The target is a bacterial Raf kinase inhibitor-like protein of the YbhB/YbcL family, and the binder is a 65-residue miniprotein.

Target sequence: MKLESDAFSANGTIPSKYTCDRQDFSPPLKWDAPPTGTQSLALIVDDPDAPMGTFVHWVLYDLPTEITNLPEAVPNDATLASGGTQGKNDFGKLGYGGPCPPSGTHRYFFKLYALDRYLELASGATKEQLEAAMNGHILAAAELIGRYSRQR

Starting binder sequence: MDISDFDIEAIKKLSEEELREFLDFYGEVLWRRVEKDGVGVENFDEREKRILELLKEAAELLERQ

Computed backbone of the complex, before any changes:
């Protein structure tokens, strides 16, 4: 299972349109087929370079397996029209919040998980709650790293 | 580990550079919550209240330098 974006290469720069410097909506993502037995997908986007611990940018779970991509600008709603439920990021909102490092270059880890079940968590789950629910159910994981530094 | 898991003693262990980075990062987080999201300080959740407490301590420590 491989995770990619049409907006940036692995370890490449995230375009400013997906960050607090511009429109701040989600980048497009795409992936290939998850392993046999996959019942749902989950996505976590986080920044381990934030001060005093990892900062969570996006929590998304219960994606249907027939979904192989997400368009840019996924709305910050509790649920997606295509299926899927959004959790709470560390900005205090549902859905995606973009890179906003005050200084230096931070790494943003887009992590996709193939799960052997639907989790059926309510909207607003935190990363910690999602990880607890995924424990013992992860069939595969994929990772895409983007970088960003402020344009100010 | 989430920022809400830290107490004031954890802030006291930070270097001056780390305190400035913390203030810049989480100051921006709360500023956006107020200005962009319209969530007044009186409506902060427990995590946001904790972040504010830690920012206050960090600012006080920098003033004593």
């Amino acid at each position: 299972m491989k995770l990619e974006s049409d907006a940036f290469s692995a370890n490449g720069t995230i375009p400013s349109k997906y960050t607090c410097d511009r429109q701040d909506f989600s980048p497009p993502l795409k992936w290939d087929a998850p392993p046999t037995g996959t019942q749902s997908l989950a996505l976590i986007v986080d920044d381990p370079d934030a001060p005093m611990g990892t900062f969570v940018h996006w929590v998304l779970y219960d994606l249907p397996t027939e979904i192989t991509n997400l368009p840019e600008a996924v709305p910050n709603d509790a649920t997606l029209a295509s299926g899927g439920t959004q959790g709470k990021n560390d900005f205090g909102k549902l859905g995606y919040g973009g890179p906003c490092p005050p200084s230096g270059t931070h790494r943003y880890f887009f992590k996709l998980y193939a799960l052997d079940r639907y989790l059926e968590l309510a909207s607003g789950a935190t990363k910690e709650q999602l990880e607890a629910a995924m424990n013992g159910h992860i069939l595969a994981a994929a990772e895409l790293i983007g970088r960003y530094s402020r344009q100010r | 580990m989430d920022i809400s898991d830290f107490d004031i003693e954890a802030i006291k262990k930070l270097s001056e550079e780390e305190l400035r980075e913390f203030l810049d990062f989480y100051g921006e987080v709360l500023w956006r919550r107020v200005e962009k999201d319209g969530v007044g300080v009186e409506n902060f959740d427990e995590r946001e209240k904790r972040i504010l407490e830690l920012l206050k301590e960090a600012a006080e420590l920098l003033e004593r330098q």

The target's site is mostly loops, including the stretches Ala50 to Thr54, Lys88 to Lys93 and Cys100 to Pro102, with Phe55 and His106 contributed by strands. All structures and changes in binding described here come from computer prediction, with no laboratory measurement. Each design makes one replacement in the parent sequence, meaning the best binder so far, and is compared with it.

What does F25H, in the binder's second helix, do to the starting sequence? The design is a far poorer predicted binder and is set aside. The binder's Phe25 nestles against the target's Ala50, Pro51, Phe55, Pro102 and His106, whereas with histidine the model cannot place the binder reliably. Histidine is aromatic too, but its smaller, more polar ring probably fills this largely nonpolar patch badly.

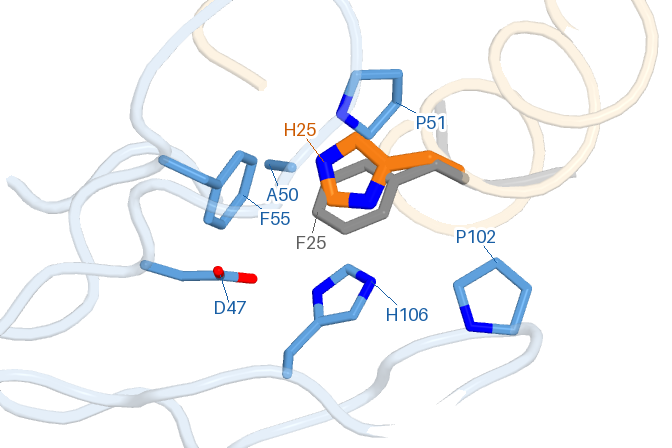
F25H is laid onto the parent's pose near target Ala50, Pro51, Phe55, Pro102 and His106, with the old side chain gray, the new one orange and target residues blue. Dashes in these pictures mark polar contacts in a single prediction; the text counts only contacts that most of the models share.

How does D37Q, further along the same helix, compare? Computed binding is about the same, so the parent sequence stays. The binder's Asp37 rests against the target's Lys93 and forms a salt bridge with it. Glutamine gives up the charge pair but still touches Lys93, and it adds a hydrogen bond to the backbone of the target's Phe91. One polar interaction may simply compensate for the other.

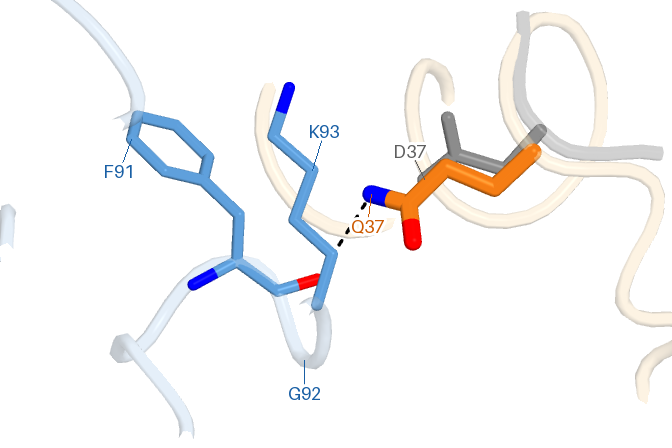
D37Q is shown with the target's Phe91, Gly92 and Lys93.

What follows from R47N, in the third helix? This design is predicted to bind much more weakly and is dropped. The binder's Arg47 lies against the target's Asp90, pairs with its charge and hydrogen-bonds to its backbone. With asparagine, no dependable binding arrangement emerges. A short, neutral side chain presumably lacks both the reach and the charge to hold Asp90 in this way.

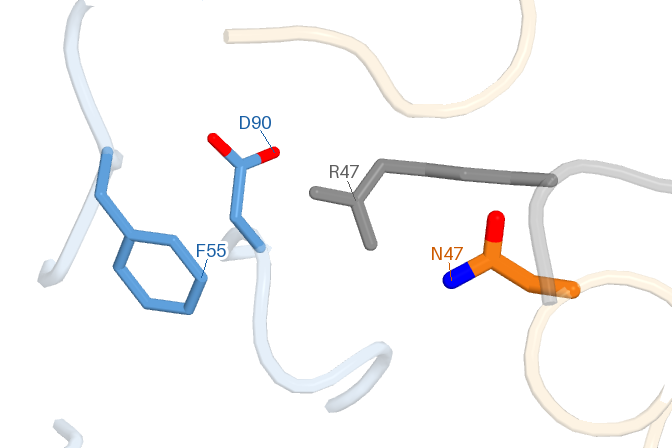
R47N appears beside the target's Phe55 and Asp90.

What is the effect of F6V, in the loop near the binder's N-terminus? Computed binding goes up, and this design becomes the parent sequence. Valine leans on the target's Met52, as phenylalanine does. Around it the contacts shift: the binder's Phe22 gains the target's Pro51, while the binder's Tyr26 loses Pro51 and its Ile11 loses Met52. The smaller nonpolar side chain may let this cluster settle more comfortably, although the contacts alone do not establish why it helps.

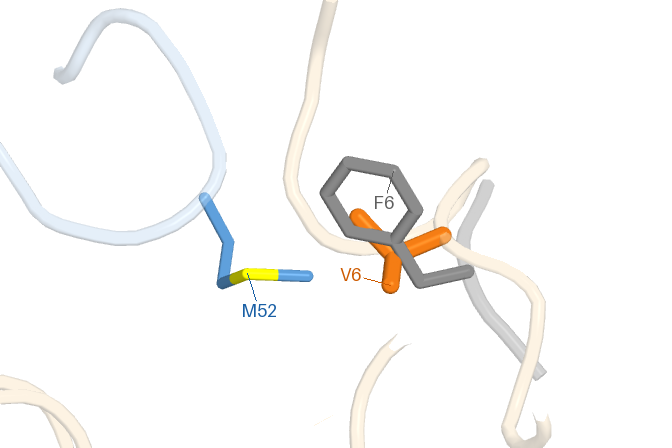
F6V is drawn with the target's Met52.

How does the binder respond to E53K, a charge reversal in the third helix? Predicted binding is essentially unchanged, and the replacement is not kept. Neither glutamate nor lysine at binder position 53 makes a lasting contact with the target, which probably explains why the sign of the charge matters so little. Elsewhere the binder's Ile11 regains its contact with the target's Met52, without evident benefit.

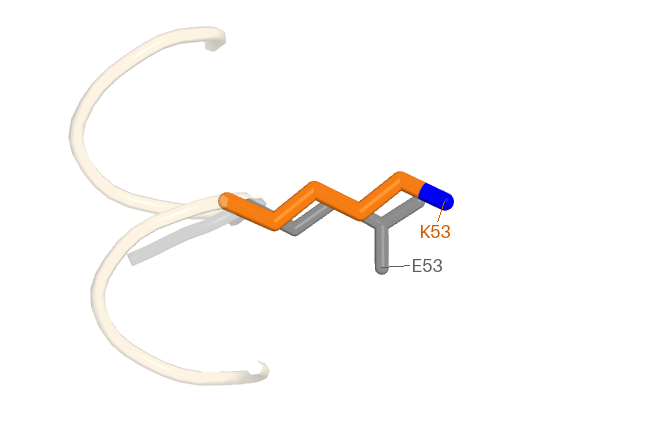
E53K is shown alone, since no target residue is close enough to draw.

What does F25H do now that the parent sequence carries Val6? Computed binding again falls sharply, and the design is discarded. The binder's Phe25 still sits on the target patch formed by Ala50, Pro51, Phe55, Pro102 and His106, and histidine again leaves the binder's placement uncertain. The improvement at binder position 6 does not appear to lessen the need for the larger, nonpolar ring.

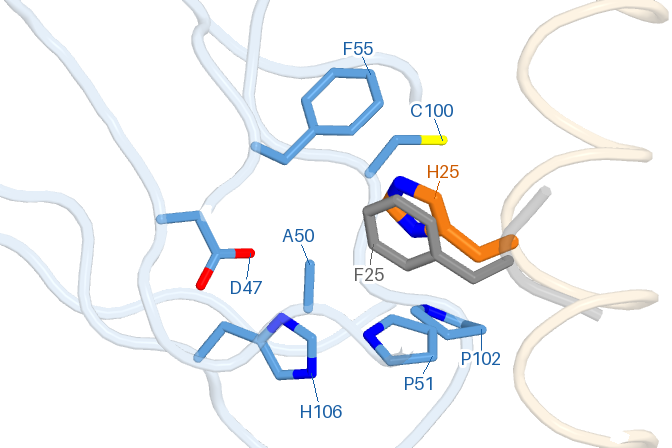
F25H is seen among the target's Asp47, Ala50, Pro51, Phe55, Cys100, Pro102 and His106.

What comes of D45Q, in the loop leading into the third helix? The result is a poorer predicted binder, so aspartate stays. The binder's Asp45 forms a salt bridge with the target's Lys88, while glutamine holds no consistent contact with the target. Losing the charge pair is the likely cost. The contrast with D37Q is useful, since glutamine finds a new hydrogen bond there and nothing comparable here.

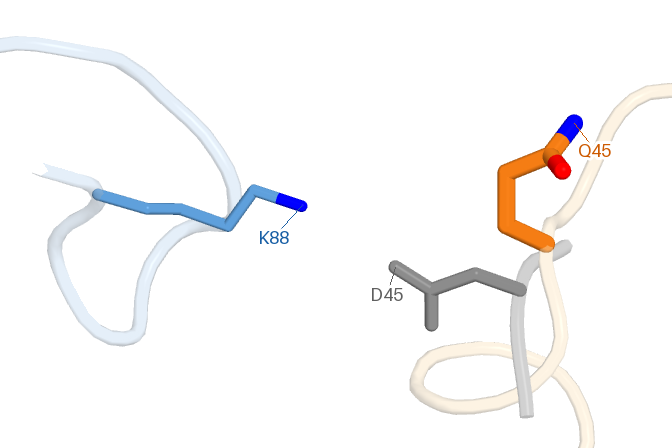
D45Q is pictured with the target's Lys88.

How does the design with R47I fare? It is predicted to bind far more weakly and is not carried forward. In place of the salt bridge, backbone hydrogen bond and close fit that the binder's Arg47 makes with the target's Asp90, there is no reliably modelled complex. Isoleucine offers a nonpolar surface but neither a charge nor a side-chain hydrogen bond donor. Together with R47N, this suggests that the position needs arginine's long, positively charged side chain.

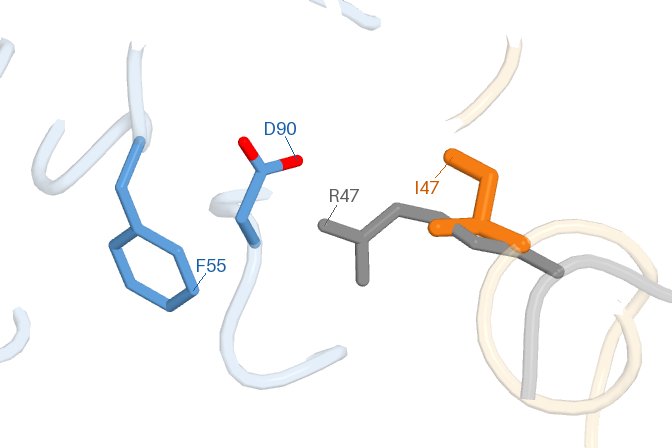
R47I is shown near the target's Phe55 and Asp90.

What happens with L14M, in the loop before the second helix? Computed binding goes down, and leucine is retained. Both side chains at binder position 14 press against the target's Met52, so the contacts do not explain the difference. One possibility is that branched leucine presents a firmer surface than the more flexible methionine.

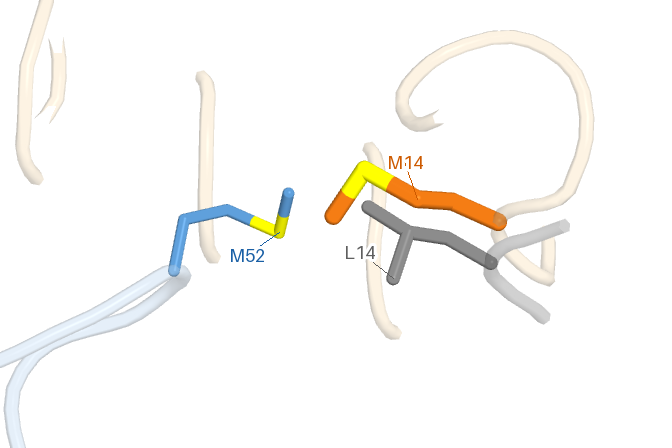
L14M is displayed with the target's Met52.

What does F22Y, which adds a hydroxyl group in the second helix, change? This design is a poorer predicted binder, and the parent sequence stands. The binder's Phe22 touches the target's Pro51 and Met52. Tyrosine keeps only Met52, and the binder's Tyr26 takes up contact with Pro51. The extra bulk and polarity may be awkward in these nonpolar surroundings, though the contacts do not show that directly.

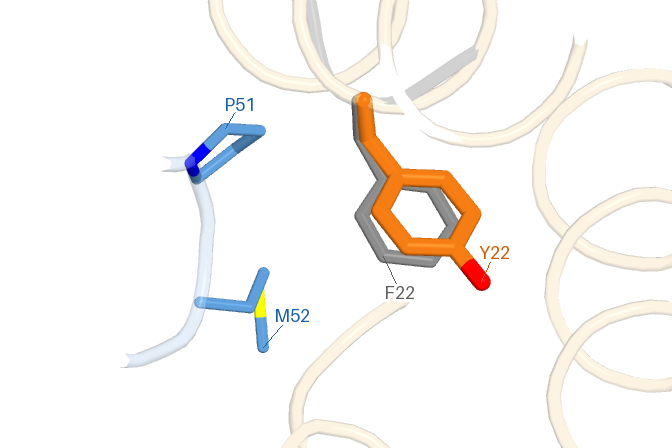
F22Y is drawn beside the target's Pro51 and Met52.

Where does R33H, also in the second helix, leave the binder? Computed binding drops steeply, so the replacement is rejected. The binder's Arg33 lies against the target's Gly92 and donates a hydrogen bond to its backbone. Histidine loses both interactions and only grazes the target's Phe91, and a renewed contact between the binder's Tyr26 and the target's Pro51 does not make up for it. Glycine leaves its backbone accessible, but histidine is probably too short to reach it from here.

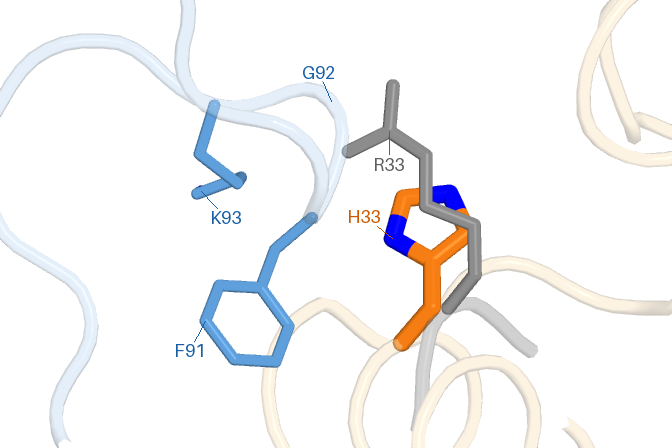
R33H appears with the target's Phe91, Gly92 and Lys93.

What is the consequence of M1Y, at the binder's N-terminus? The design is predicted to bind more weakly, and methionine remains. In the parent sequence, the backbone of the binder's Met1 hydrogen-bonds to the backbone of the target's Thr54. With tyrosine, only a faint contact with Thr54 is left. Although that bond involves no side-chain atoms, a bulky ring may shift the end of the chain enough to break it.

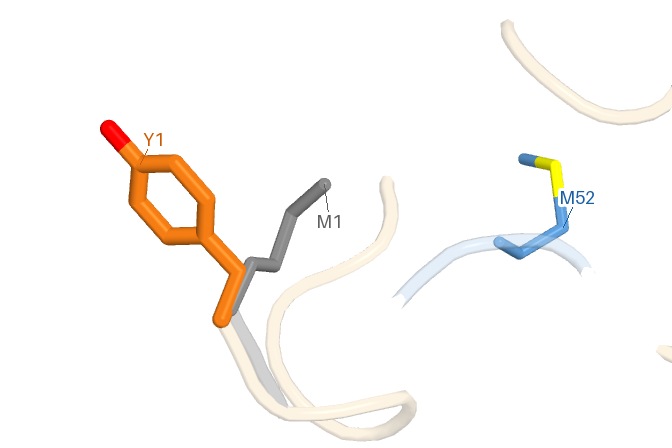
M1Y is shown next to the target's Met52.

How does F22M, in the second helix, perform? It is predicted to bind more tightly and becomes the new parent sequence, keeping Val6. Methionine at binder position 22 holds the contact with the target's Met52 but gives up Pro51. The binder's Tyr26 now both rests on Pro51 and hydrogen-bonds to its backbone. F22Y also hands Pro51 over to Tyr26, but without that hydrogen bond, so the exchange alone cannot account for the gain. A slimmer, flexible side chain plausibly leaves Tyr26 room to form the bond.

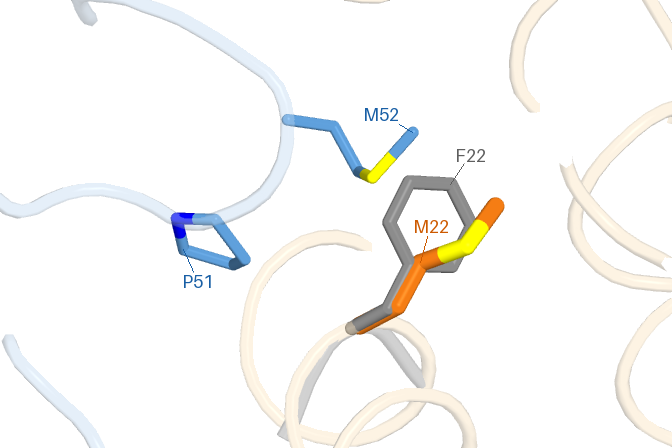
F22M is pictured with the target's Pro51 and Met52.

What does F25H do with both Val6 and Met22 in place? Once more the design is a much poorer predicted binder and is set aside. The binder's Phe25 has the same target partners as before, from Ala50 and Pro51 across to His106, and histidine again yields no trustworthy complex. The same result in three parent sequences suggests that the problem lies with histidine's fit at this patch.

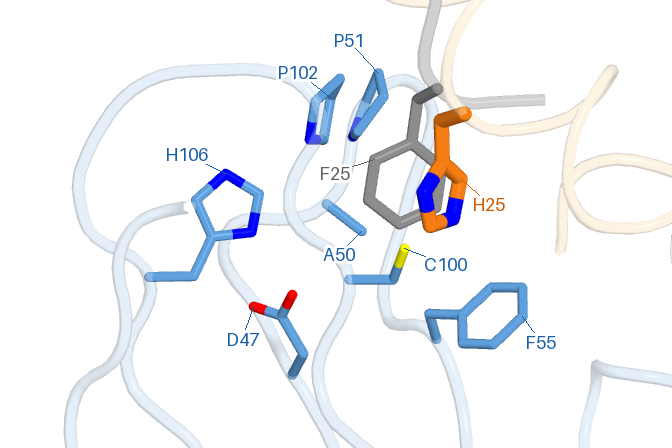
F25H is drawn with the target's Asp47, Ala50, Pro51, Phe55, Cys100, Pro102 and His106.

What about F25I, which puts an aliphatic side chain at that position? Computed binding goes down drastically, and phenylalanine stays. The model finds no convincing placement for this binder either. Isoleucine is nonpolar but lacks a broad, flat face to lay against the target's Pro51, Phe55 and Pro102. Read alongside F25H, this implies that neither an aromatic ring nor hydrophobicity is enough alone, and that phenylalanine's size and shape count as well.

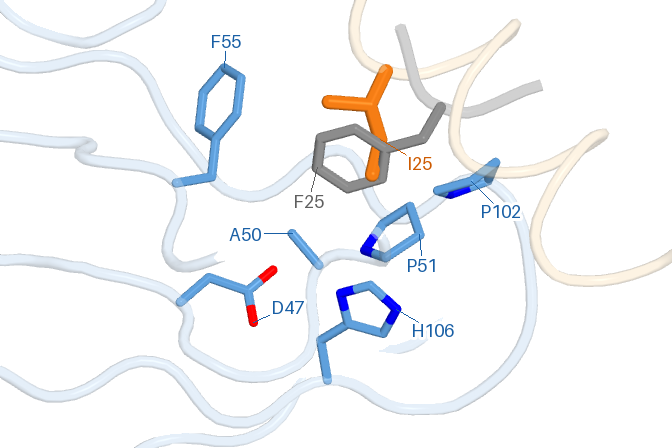
F25I is seen among the target's Asp47, Ala50, Pro51, Phe55, Pro102 and His106.

How does D24E, in the binder's second helix, turn out? It is about as good a predicted binder as the parent sequence, which is kept. Aspartate and glutamate at binder position 24 both touch the target's Pro102. The charge is preserved, and the extra methylene group seems neither to add a useful contact nor to get in the way.

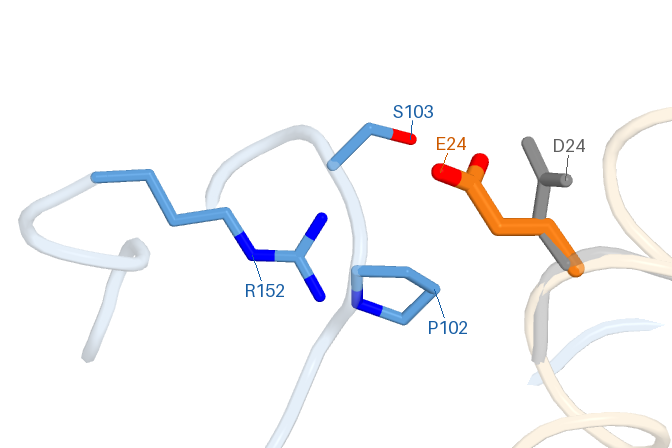
D24E is shown with the target's Pro102, Ser103 and Arg152.

What results from Y26P, in the middle of the second helix? The design is predicted to bind far more weakly and is dropped. The binder's Tyr26 sits against the target's Pro51 and Phe55 and hydrogen-bonds to the Pro51 backbone, whereas the proline variant has no well-defined bound position. Proline removes the aromatic ring and hydroxyl, and it also lacks the backbone NH that a regular helix needs. Lost contacts and a distorted helix could both contribute, and this design cannot separate them.

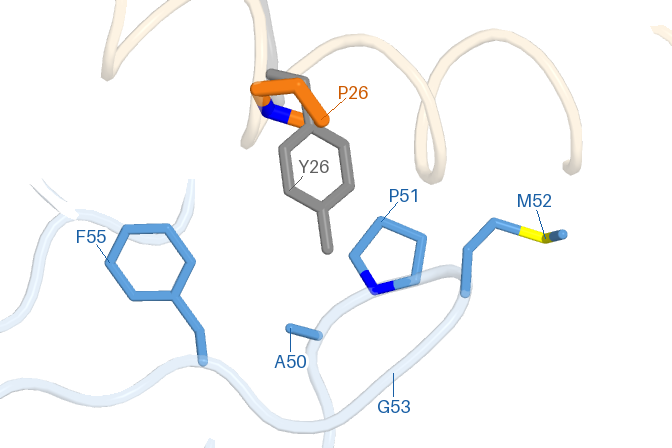
Y26P is laid onto the parent's pose beside the target's Ala50, Pro51, Met52, Gly53 and Phe55.

What is the effect of E21Q, earlier in that helix? Computed binding holds roughly steady, so glutamate remains. Either side chain at binder position 21 only brushes the target's Pro51. With so little contact, and no charged partner on the target, removing the charge would be expected to matter little.

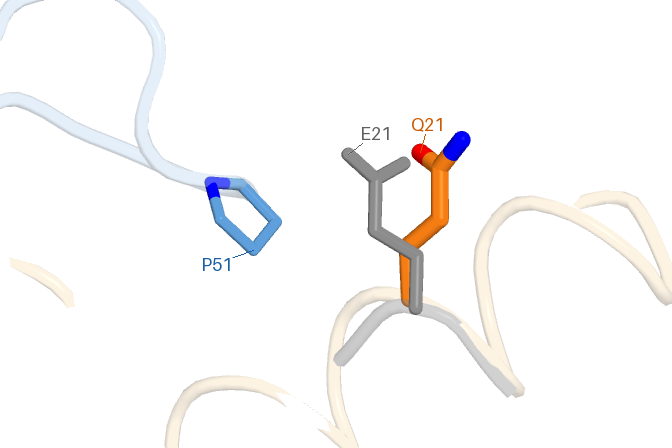
E21Q appears near the target's Pro51.

The best design overall carries F6V and F22M. It is a far better predicted binder than the starting sequence, and its interface is modelled with confidence.

Final binder sequence: MDISDVDIEAIKKLSEEELREMLDFYGEVLWRRVEKDGVGVENFDEREKRILELLKEAAELLERQ

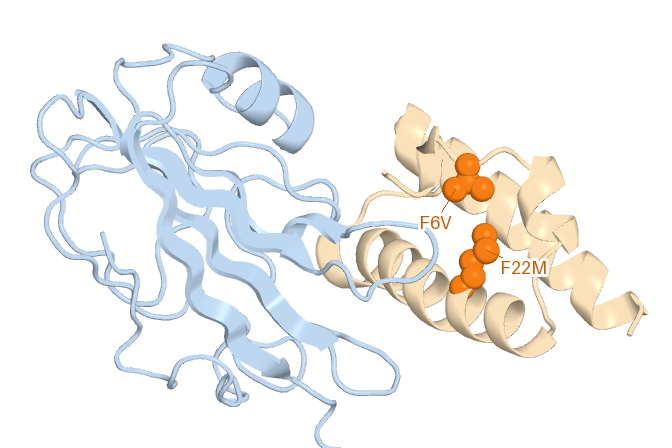
The whole final complex is shown with the target pale blue, the binder pale orange and the side chains that differ from the start as orange spheres.

For this target, the predictions favor a nonpolar core with well-placed polar contacts around it. The binder needs phenylalanine at position 25 to cover the target's Ala50, Pro51, Phe55, Pro102 and His106, and its neighbor Tyr26 supplies a ring against Pro51 and Phe55 plus a hydrogen bond to the Pro51 backbone. Around the target's Met52, nonpolar side chains of moderate size are preferred: valine at binder position 6, leucine at 14 and methionine at 22.

Among the polar contacts, the predictions favor the binder's Arg47 against the target's Asp90, its Arg33 reaching the backbone of the target's Gly92, and its Asp45 paired with the target's Lys88. The binder's Met1 is also worth keeping, probably for its backbone bond to the target's Thr54. Binder positions 21, 24, 37 and 53 tolerate the replacements tried. The changes to avoid are a smaller or more polar side chain at binder position 25, proline at 26, tyrosine at 1 or 22, shorter substitutes for Arg33 or Arg47, and loss of the negative charge at 45.